# Designing a minibinder against Split-Soret cytochrome c

The target is Split-Soret cytochrome c from Desulfovibrio.

Target sequence: MLPDRRALLGGLGGLAIGGAVAGLTGSLARAGTGSGAAETQRFTRFSQQGGDFSWTPRKLDPDECAPVAYDGFWHNLNACGYGAFYSIVGMMAEKYGAPYDQFPFSMLAVNEGGIIGWGTICGALYGAAAAFALFWNREECSPMVNELFLWYESAQLPVYDPGSAARAFVGPLPANAPGSVLCHVSVSKWCHDFNKKADSNELGERCARLTVDVSRKAIEILNAKIAQGKAYKGAFSVQAAVVQCAVCHAAGKESDIQKSKMDCTPCHSGNPHLGDKFKKHP

Starting minibinder sequence: MPTAYQDFERKFYGALWKGSQRRTGGADYVKRELDAAFAYARARGDDAVDEAVYREFDRRYRRLASRLR

The two are predicted to dock like this:
């Protein structure tokens, strides 16, 4: 039975408010006859495409998908967003066909370099999150993304090693924690810690291997979500390094602006707020 | 240990990465490095890196050249 939330006798118009007097005239014109009773059709016309209720997720084997993520990174230099996304949805397309094979995969190449070299969100993380969003709404994706992103900040990466199949650099690479989901921070920290230039073969190879590491973790999360359904909680907790920041920035505090789940410390490594004499820090 | 093919492939993708980091001349850089890697393999007598291999990597280069400066 469809819920009846249309007091359909009140045609609720989006009445333009002229505002000459109370400016409330439009809100007071409850009703007459409703030019506005029906929900706008613009945003519902295509709601069965992608995102909500569209496609059935499929379990995948992380070991099978790992080389696909690696090769996807290098394919036409589509890089990390494409590599991660293809290793999930592309593998579903190869195994099951429609609807997965109808996705325009090349659009994920835009995530290169934290979106066209801007150093924003890690492209591999975005590609994985986008893949999740094909199968689950935002509320159900949240624990999946939270687990993936928290893991990424602290995991010792890269782990994957293609061995003699490596494209830019053969051999082991040093690992560190990216420290942030932001590509610029992750890359800069790795280059600094290991004294490598941004154009080094080692950095290029690290980015390709890290794409695989993200893909593998995302597929583990995917499989767990499929198995647990709405009971999936995800492994997320506030990072110990930022607990002190929450003294002032947590929900309900005077400076309550914090919805961010990112580690604060890669960017706030001193006390940049302490120059304001009206703000105190420990 | 990398095979002769893998060494050639690595030189190409290393060049591709470096070329992608350039503001200008990236496409020309990658092409020069591809041709140099092939010439090196031929001078060494590496039979695993033949004309068919070169054509495949040149095809890969041409597909992505518009993304290089």
């Amino acid at each position: 039975m469809l819920p009846d939330r249309r007091a359909l006798l009140g045609g609720l118009g989006g009445l333009a408010i002229g505002g000459a007097v109370a400016g409330l005239t439009g809100s007071l014109a409850r009703a007459g006859t409703g030019s506005g009773a029906a929900e706008t059709q613009r945003f519902t016309r295509f709601s069965q495409q992608g995102g909500d209720f569209s496609w059935t997720p499929r379990k995948l084997d992380p070991d099978e998908c790992a080389p696909v993520a690696y090769d996807g990174f290098w394919h036409n230099l589509n890089a990390c967003g494409y590599g991660a996304f293809y290793s999930i949805v592309g593998m579903m397309a190869e195994k099951y066909g429609a609807p997965y094979d109808q996705f325009p995969f090349s659009m994920l190449a835009v995530n290169e370099g934290g979106i066209i070299g801007w150093g924003t969100i890690c492209g591999a993380l975005y590609g994985a999150a986008a893949a999740f969003a094909l199968f689950w709404n935002r509320e159900e994706c949240s624990p999946m993304v939270n687990e993936l992103f928290l893991w990424y900040e602290s995991a010792q990466l890269p782990v994957y090693d293609p061995g003699s199949a490596a494209r830019a650099f053969v051999g082991p690479l040093p690992a560190n924690a990216p420290g942030s989901v932001l590509c610029h921070v992750s890359v800069s920290k790795w280059c600094h810690d290991f004294n490598k230039k941004a154009d080094s073969n080692e950095l290029g190879e690290r980015c390709a291997r890290l794409t695989v590491d993200v893909s593998r973790k995302a597929i583990e999360i995917l499989n767990a979500k499929i198995a647990q359904g709405k009971a999936y909680k995800g492994a997320f907790s506030v990072q110990a390094a930022v607990v002190q920041c929450a003294v002032c920035h947590a929900a309900g505090k005077e400076s309550d602006i914090q919805k961010s789940k990112m580690d604060c410390t890669p960017c706030h490594s001193g006390n940049p707020h302490l120059g304001d004499k009206f703000k105190k820090h420990p | 240990m990398p095979t002769a093919y893998q060494d050639f492939e690595r030189k190409f993708y290393g060049a591709l990465w470096k070329g992608s980091q350039r503001r200008t001349g990236g496409a020309d850089y990658v092409k020069r490095e591809l041709d140099a890697a092939f010439a090196y393999a031929r001078a060494r007598g590496d039979d695993a890196v033949d004309e068919a291999v070169y054509r495949e990597f040149d095809r890969r280069y041409r597909r992505l050249a518009s993304r290089l400066r």

All structures and changes in binding described here come from prediction, and none has been measured.

Design 1. The changes E9M/Q21R, both in helix 1 of the binder, are predicted to stabilize the complex. E9 lies against the target's R167 and forms a salt bridge with it, while M9 gives up the charge pairing but keeps the packing. Methionine plausibly suits the nonpolar stem of that arginine. Further along the helix, R21 keeps the contact that Q21 makes with the target's D199 and adds a salt bridge to its E112, placing a long, positive side chain beside two acidic ones. Because the changes arrive together, neither can take the credit alone. Both go into the parent sequence, the best design so far and the one on which the next is built.

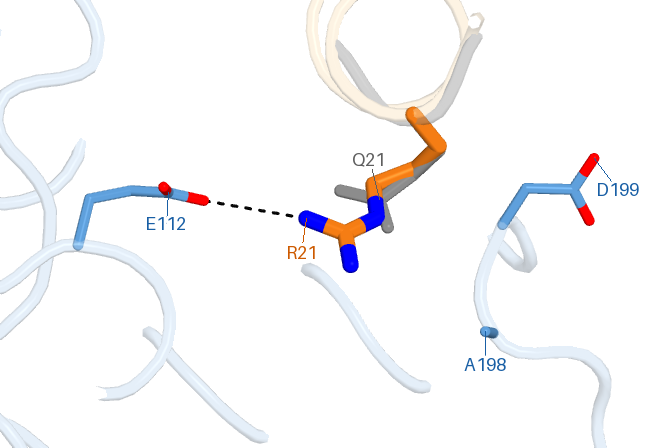
Q21R near the target's E112, A198 and D199, with the old side chain in gray, the new one in orange and target residues in blue. Here and below, any dashes link polar atoms that lie close in one sampled model; the text follows the consensus of the predictions, so the two can differ.

Design 2. Y13F, in helix 1, is predicted to destabilize the complex relative to the parent sequence. Y13 rests against the target's W74 and R167 and also forms a hydrogen bond with R167. Phenylalanine keeps the ring and lacks only the hydroxyl, which suggests that this polar tip matters. The variant cannot be placed reliably on the target, so its own contacts are unknown. Tyrosine stays.

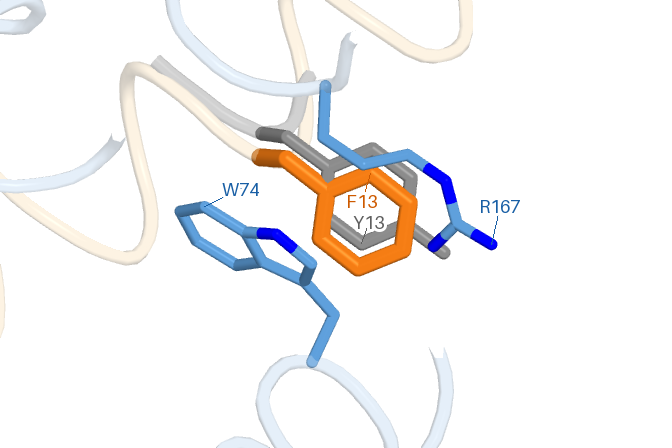
Y13F beside the target's W74 and R167.

Design 3. With Y13Q at the same position, the prediction is a strong destabilization. Glutamine can form hydrogen bonds, but it has no broad aromatic face to lay against the target's W74 and R167. No trustworthy bound structure emerges. Still, the penalty is larger than for phenylalanine, which implies that the ring contributes something a flexible polar side chain cannot replace. The change is dropped.

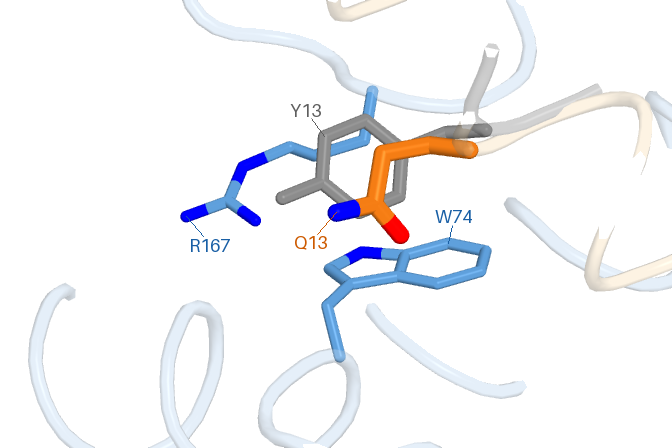
Y13Q, shown with W74 and R167 of the target.

Design 4. L16S/R67K pairs a change in helix 1 with one in helix 3, and it is predicted to destabilize the complex greatly. In the parent sequence, L16 makes a hydrophobic contact with the target's L77, while R67 forms hydrogen bonds with the residues on either side, the backbone of N76 and the residue N78. Serine is small and polar, and lysine lacks arginine's wide fan of hydrogen bond donors, so both could loosen the hold on this target loop. The variant's position is too uncertain to confirm that, and the two effects cannot be separated. Neither change is kept.

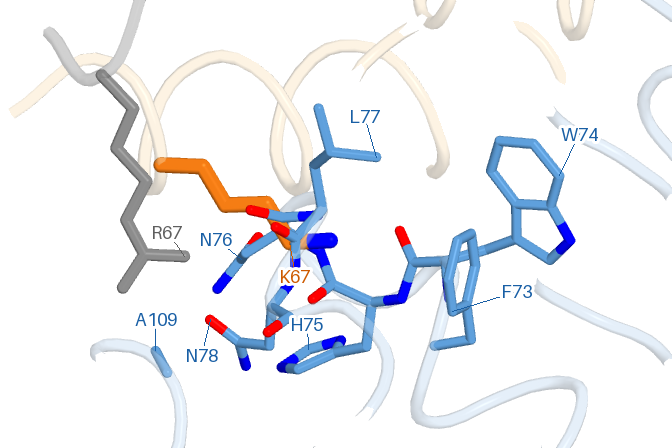
R67K, with the variant laid onto the earlier design's pose, near target residues including N76, L77 and N78.

Design 5. Y13Q/G14Y alters two neighbors in helix 1, and the predicted complex is much less stable. In the parent sequence, G14 only grazes the target's R167 and N201. The prediction gives no dependable arrangement for the variant, so it does not show whether a tyrosine fits there. Y13Q alone carries a large penalty in design 3, so the lesson is limited: a ring next door does not appear to make up for the one lost at position 13. The parent sequence stands.

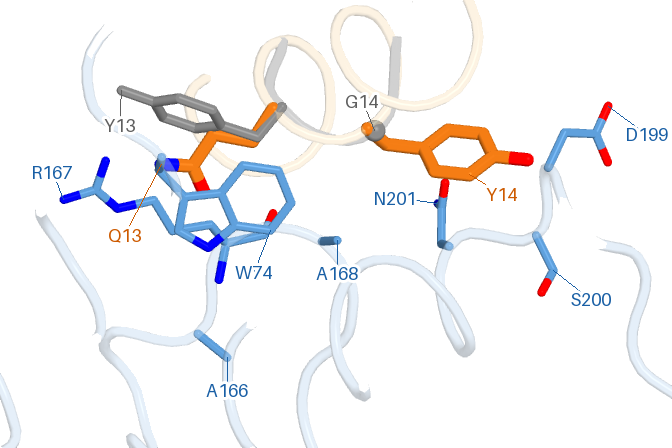
Y13Q/G14Y, laid onto the earlier design's pose, with target residues including W74, R167 and N201.

Design 6. Y13V is predicted to destabilize the complex severely. Valine is hydrophobic, but it is short, has no side-chain group to bond with the target's R167, and is not especially favorable in a helix. Again the binder's placement is unresolved. Taken together, the replacements suggest that position 13 needs both the ring and the hydroxyl, since keeping the ring limits the damage without preventing it. Y13 remains.

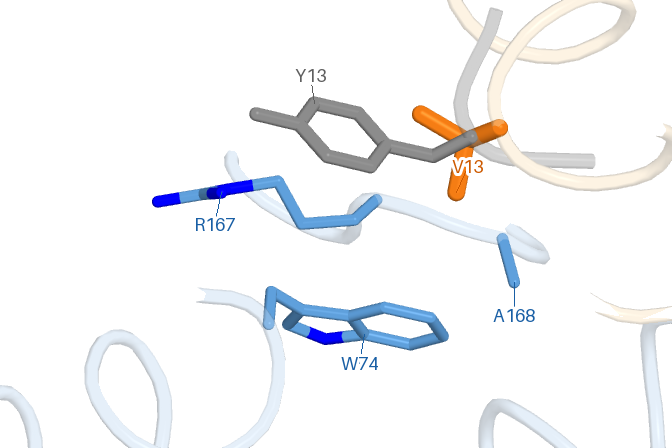
Y13V next to the target's W74, R167 and A168.

Design 7. In helix 3, R63N brings a predicted stabilization. Although R63 forms a hydrogen bond with the target's N76 in the starting design, in the current parent sequence it only brushes H75 and N76. N63 likewise makes just a glancing contact with the target's N76, so the contacts do not explain the gain. One possibility is that a short, neutral side chain is easier to accommodate than a long, charged one with no firm partner. R63N joins the parent sequence.

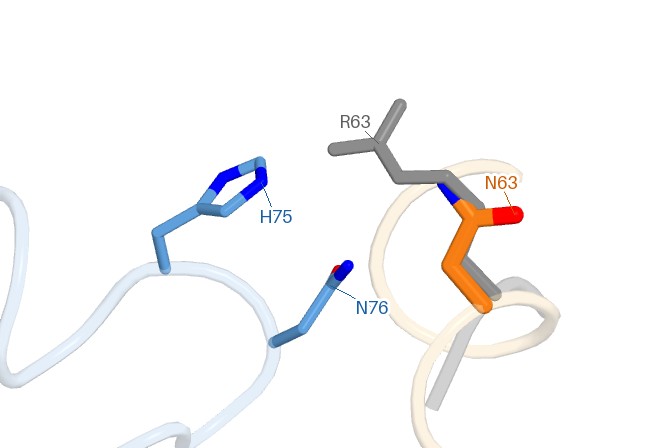
R63N alongside H75 and N76 of the target.

Design 8. A52D/N63R, both in helix 3, is predicted to destabilize the complex. Position 52 has no lasting contact with the target as either alanine or aspartate. The restored R63 packs against the target's N76, which N63 hardly reaches, so closer contact does not guarantee a better prediction. The result agrees with design 7 in favoring asparagine, although A52D could also contribute through an effect on the binder's own helix. Both changes are discarded.

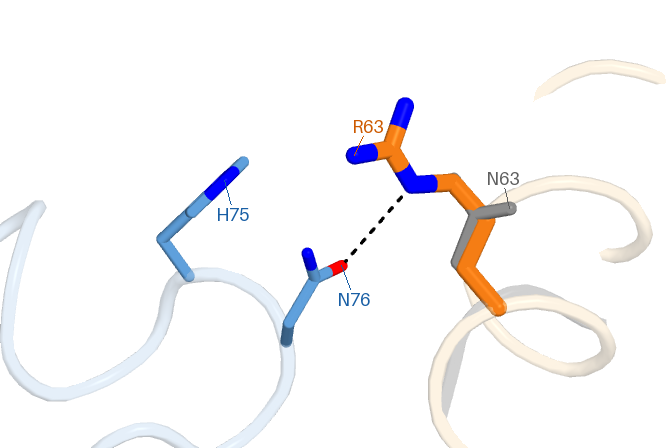
N63R with the target's H75 and N76.

Design 9. Back in helix 1, W17F makes the predicted complex less stable. W17 nestles against the target's D199, L203 and G204 and forms hydrogen bonds with the backbone of A198 and S200. F17 keeps the packing but loses those bonds, as expected for a ring without tryptophan's NH donor. Other contacts shift too. The binder's K18 loses its hydrogen bond to the target's D199 backbone, and the binder's Q6 gains contact with the target's V170. The binder's R10 trades packing against the target's R167 and V170 for a backbone hydrogen bond with R167 and contact with A168. The lost bonds to the target's A198 to S200 loop are a likely cause of the penalty, and W17 is retained.

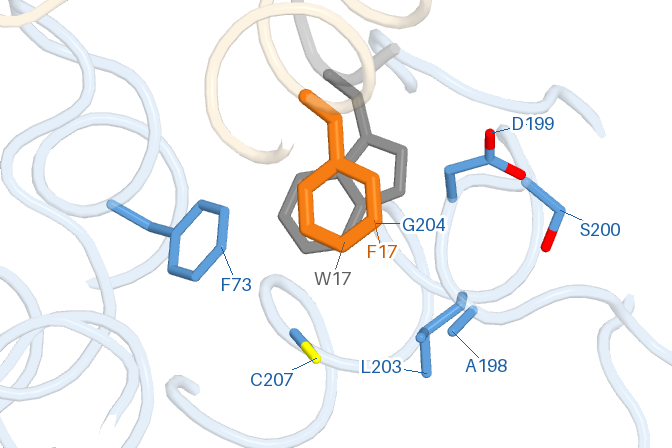
W17F among target residues including A198, D199, S200, L203 and G204.

Design 10. For R10Y/W17Q, both in helix 1, a large destabilization is predicted. In the parent sequence, R10 forms hydrogen bonds with the backbone of the target's S164 and A166 and lies against its R167 and V170. Tyrosine is unlikely to reproduce that network. Glutamine at position 17 can still donate a hydrogen bond, but it offers far less surface to the target's L203 and G204 than tryptophan does. With no credible bound structure and two well-connected residues replaced at once, the loss cannot be assigned to either. The parent sequence is unchanged.

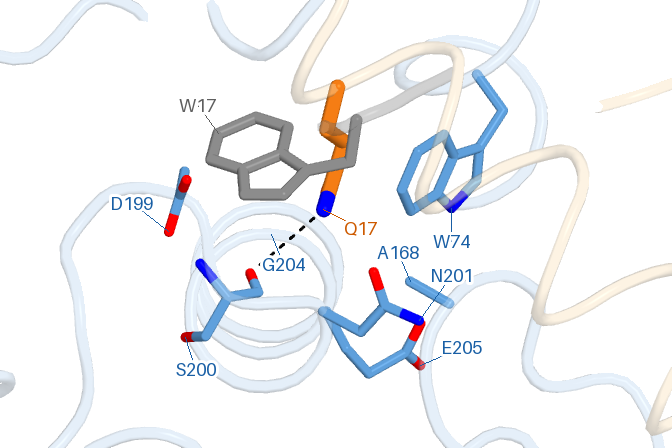
W17Q near target residues including W74, D199, S200 and G204.

Design 11. L64V, in helix 3, is predicted to stabilize the complex. Leucine and valine both sit against the target's N76, so the local partner is the same. The difference appears in helix 1, where the binder's W17 gains packing against the target's W74. The shorter side chain may let the binder settle into a closer fit, though that link is an inference. L64V is carried forward.

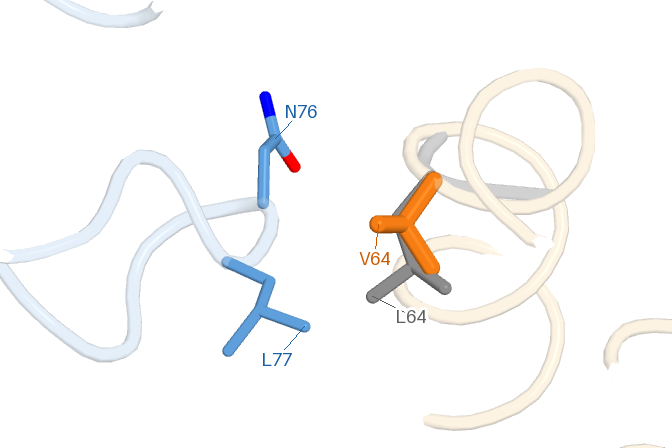
L64V beside the target's N76 and L77.

Design 12. Combining M9E/W17F in helix 1 gives a strongly destabilized complex in the prediction. M9 lies along the target's R167, whereas the restored E9 scarcely meets it and does not recover the salt bridge of the starting design. F17 keeps the packing of W17 but again loses the hydrogen bonds to the target's A198 and S200 backbone. Elsewhere, the binder's R10 stops packing against the target's R167, and K18 loses its bond to the target's D199. The binder's R21 gives up its salt bridge with the target's E112 while gaining a bond to the A198 backbone. The penalty exceeds that of W17F alone, which hints that methionine is preferable at position 9, but the parent sequence has also changed since design 9. Neither change survives.

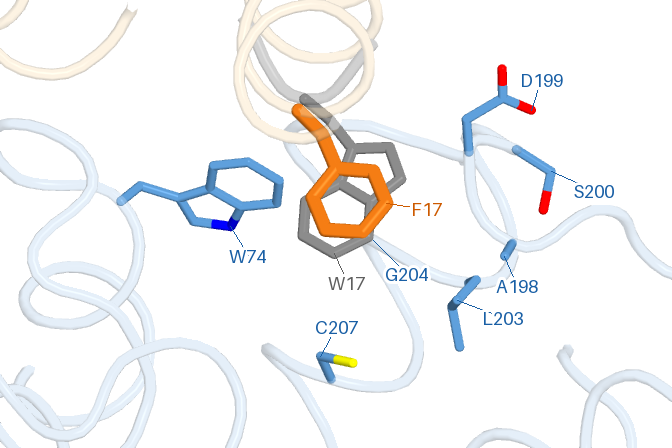
W17F with target residues including W74, A198, S200 and L203.

Design 13. Q6L/R69D changes helix 1 and the loop residue at the binder's C terminus, and the pair is predicted to stabilize the complex. Q6 forms a hydrogen bond with the backbone of the target's S164, a residue that L6 only skims. Position 69 makes no persistent contact with the target before or after. The contacts therefore offer no explanation. Leucine's preference for helices or the shift in overall charge might help, but neither change is tested alone. Both enter the parent sequence.

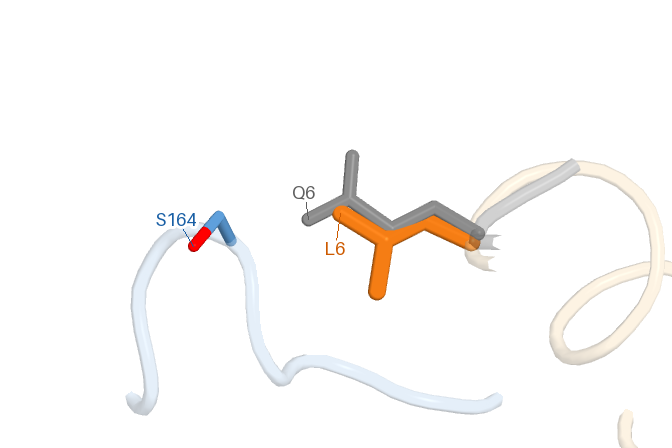
Q6L next to S164 of the target.

Design 14. W17Y/R67Y puts a tyrosine into each of helices 1 and 3 and is predicted to destabilize the complex sharply. Y17 packs against the target's W74, D199, S200 and G204 and keeps a hydrogen bond to the A198 backbone, but it loses the bond to S200 and the contact with L203. Y67 gives up arginine's hydrogen bonds to the target's N76 and N78, and instead rests against and bonds with E112. The binder's R21 also loses its packing against the target's A198. The new contacts apparently do not repay the lost ones, though each change's share is unknown. Both are rejected.

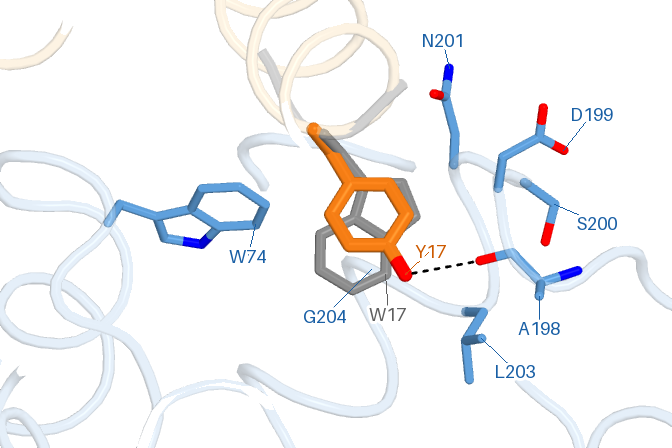
W17Y among target residues including W74, A198, S200 and L203.

The best design overall is design 13, which carries Q6L/E9M/Q21R/R63N/L64V/R69D relative to the start. It is predicted to form a far more stable complex than the starting design, and its interface is modeled with confidence.

Final sequence: MPTAYLDFMRKFYGALWKGSRRRTGGADYVKRELDAAFAYARARGDDAVDEAVYREFDRRYRNVASRLD

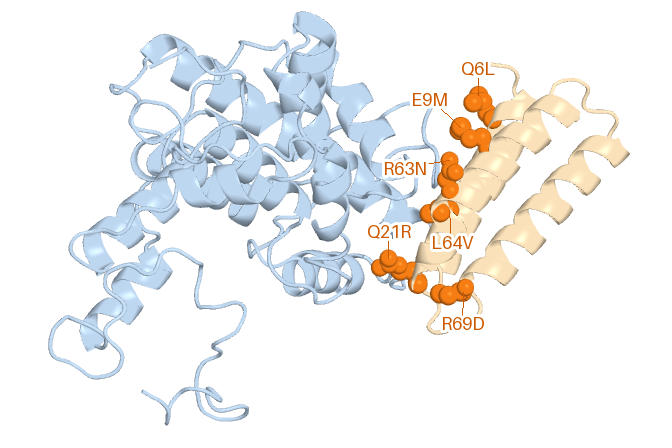
The whole final complex, with the target in pale blue, the binder in pale orange and the side chains that differ from the start as orange spheres.

Against this target, the predictions favor a helix 1 bearing two aromatic residues that both pack and form hydrogen bonds. Tyrosine at position 13 engages the target's W74 and R167. Tryptophan at position 17 meets the target's W74, D199, L203 and G204 while bonding to the backbone of A198 and S200. Around them, the favored design has methionine at 9 against the target's R167, arginine at 10 bonding to its S164 and A166 backbone, and leucine at 16 against its L77. The binder's positive K18 and R21 face the target's acidic D199, with R21 also reaching E112. The evidence for these surrounding positions is weaker, since they change only in pairs or, for K18, not at all.

In helix 3, the predictions favor compact side chains near the target's N76, with asparagine at 63 and valine at 64. They also support keeping arginine at 67 to bond with the target's N76 and N78, though it too is replaced only in pairs. Above all, they argue against removing the ring or the hydrogen bond donor at binder positions 13 and 17, where even phenylalanine is predicted to destabilize the complex.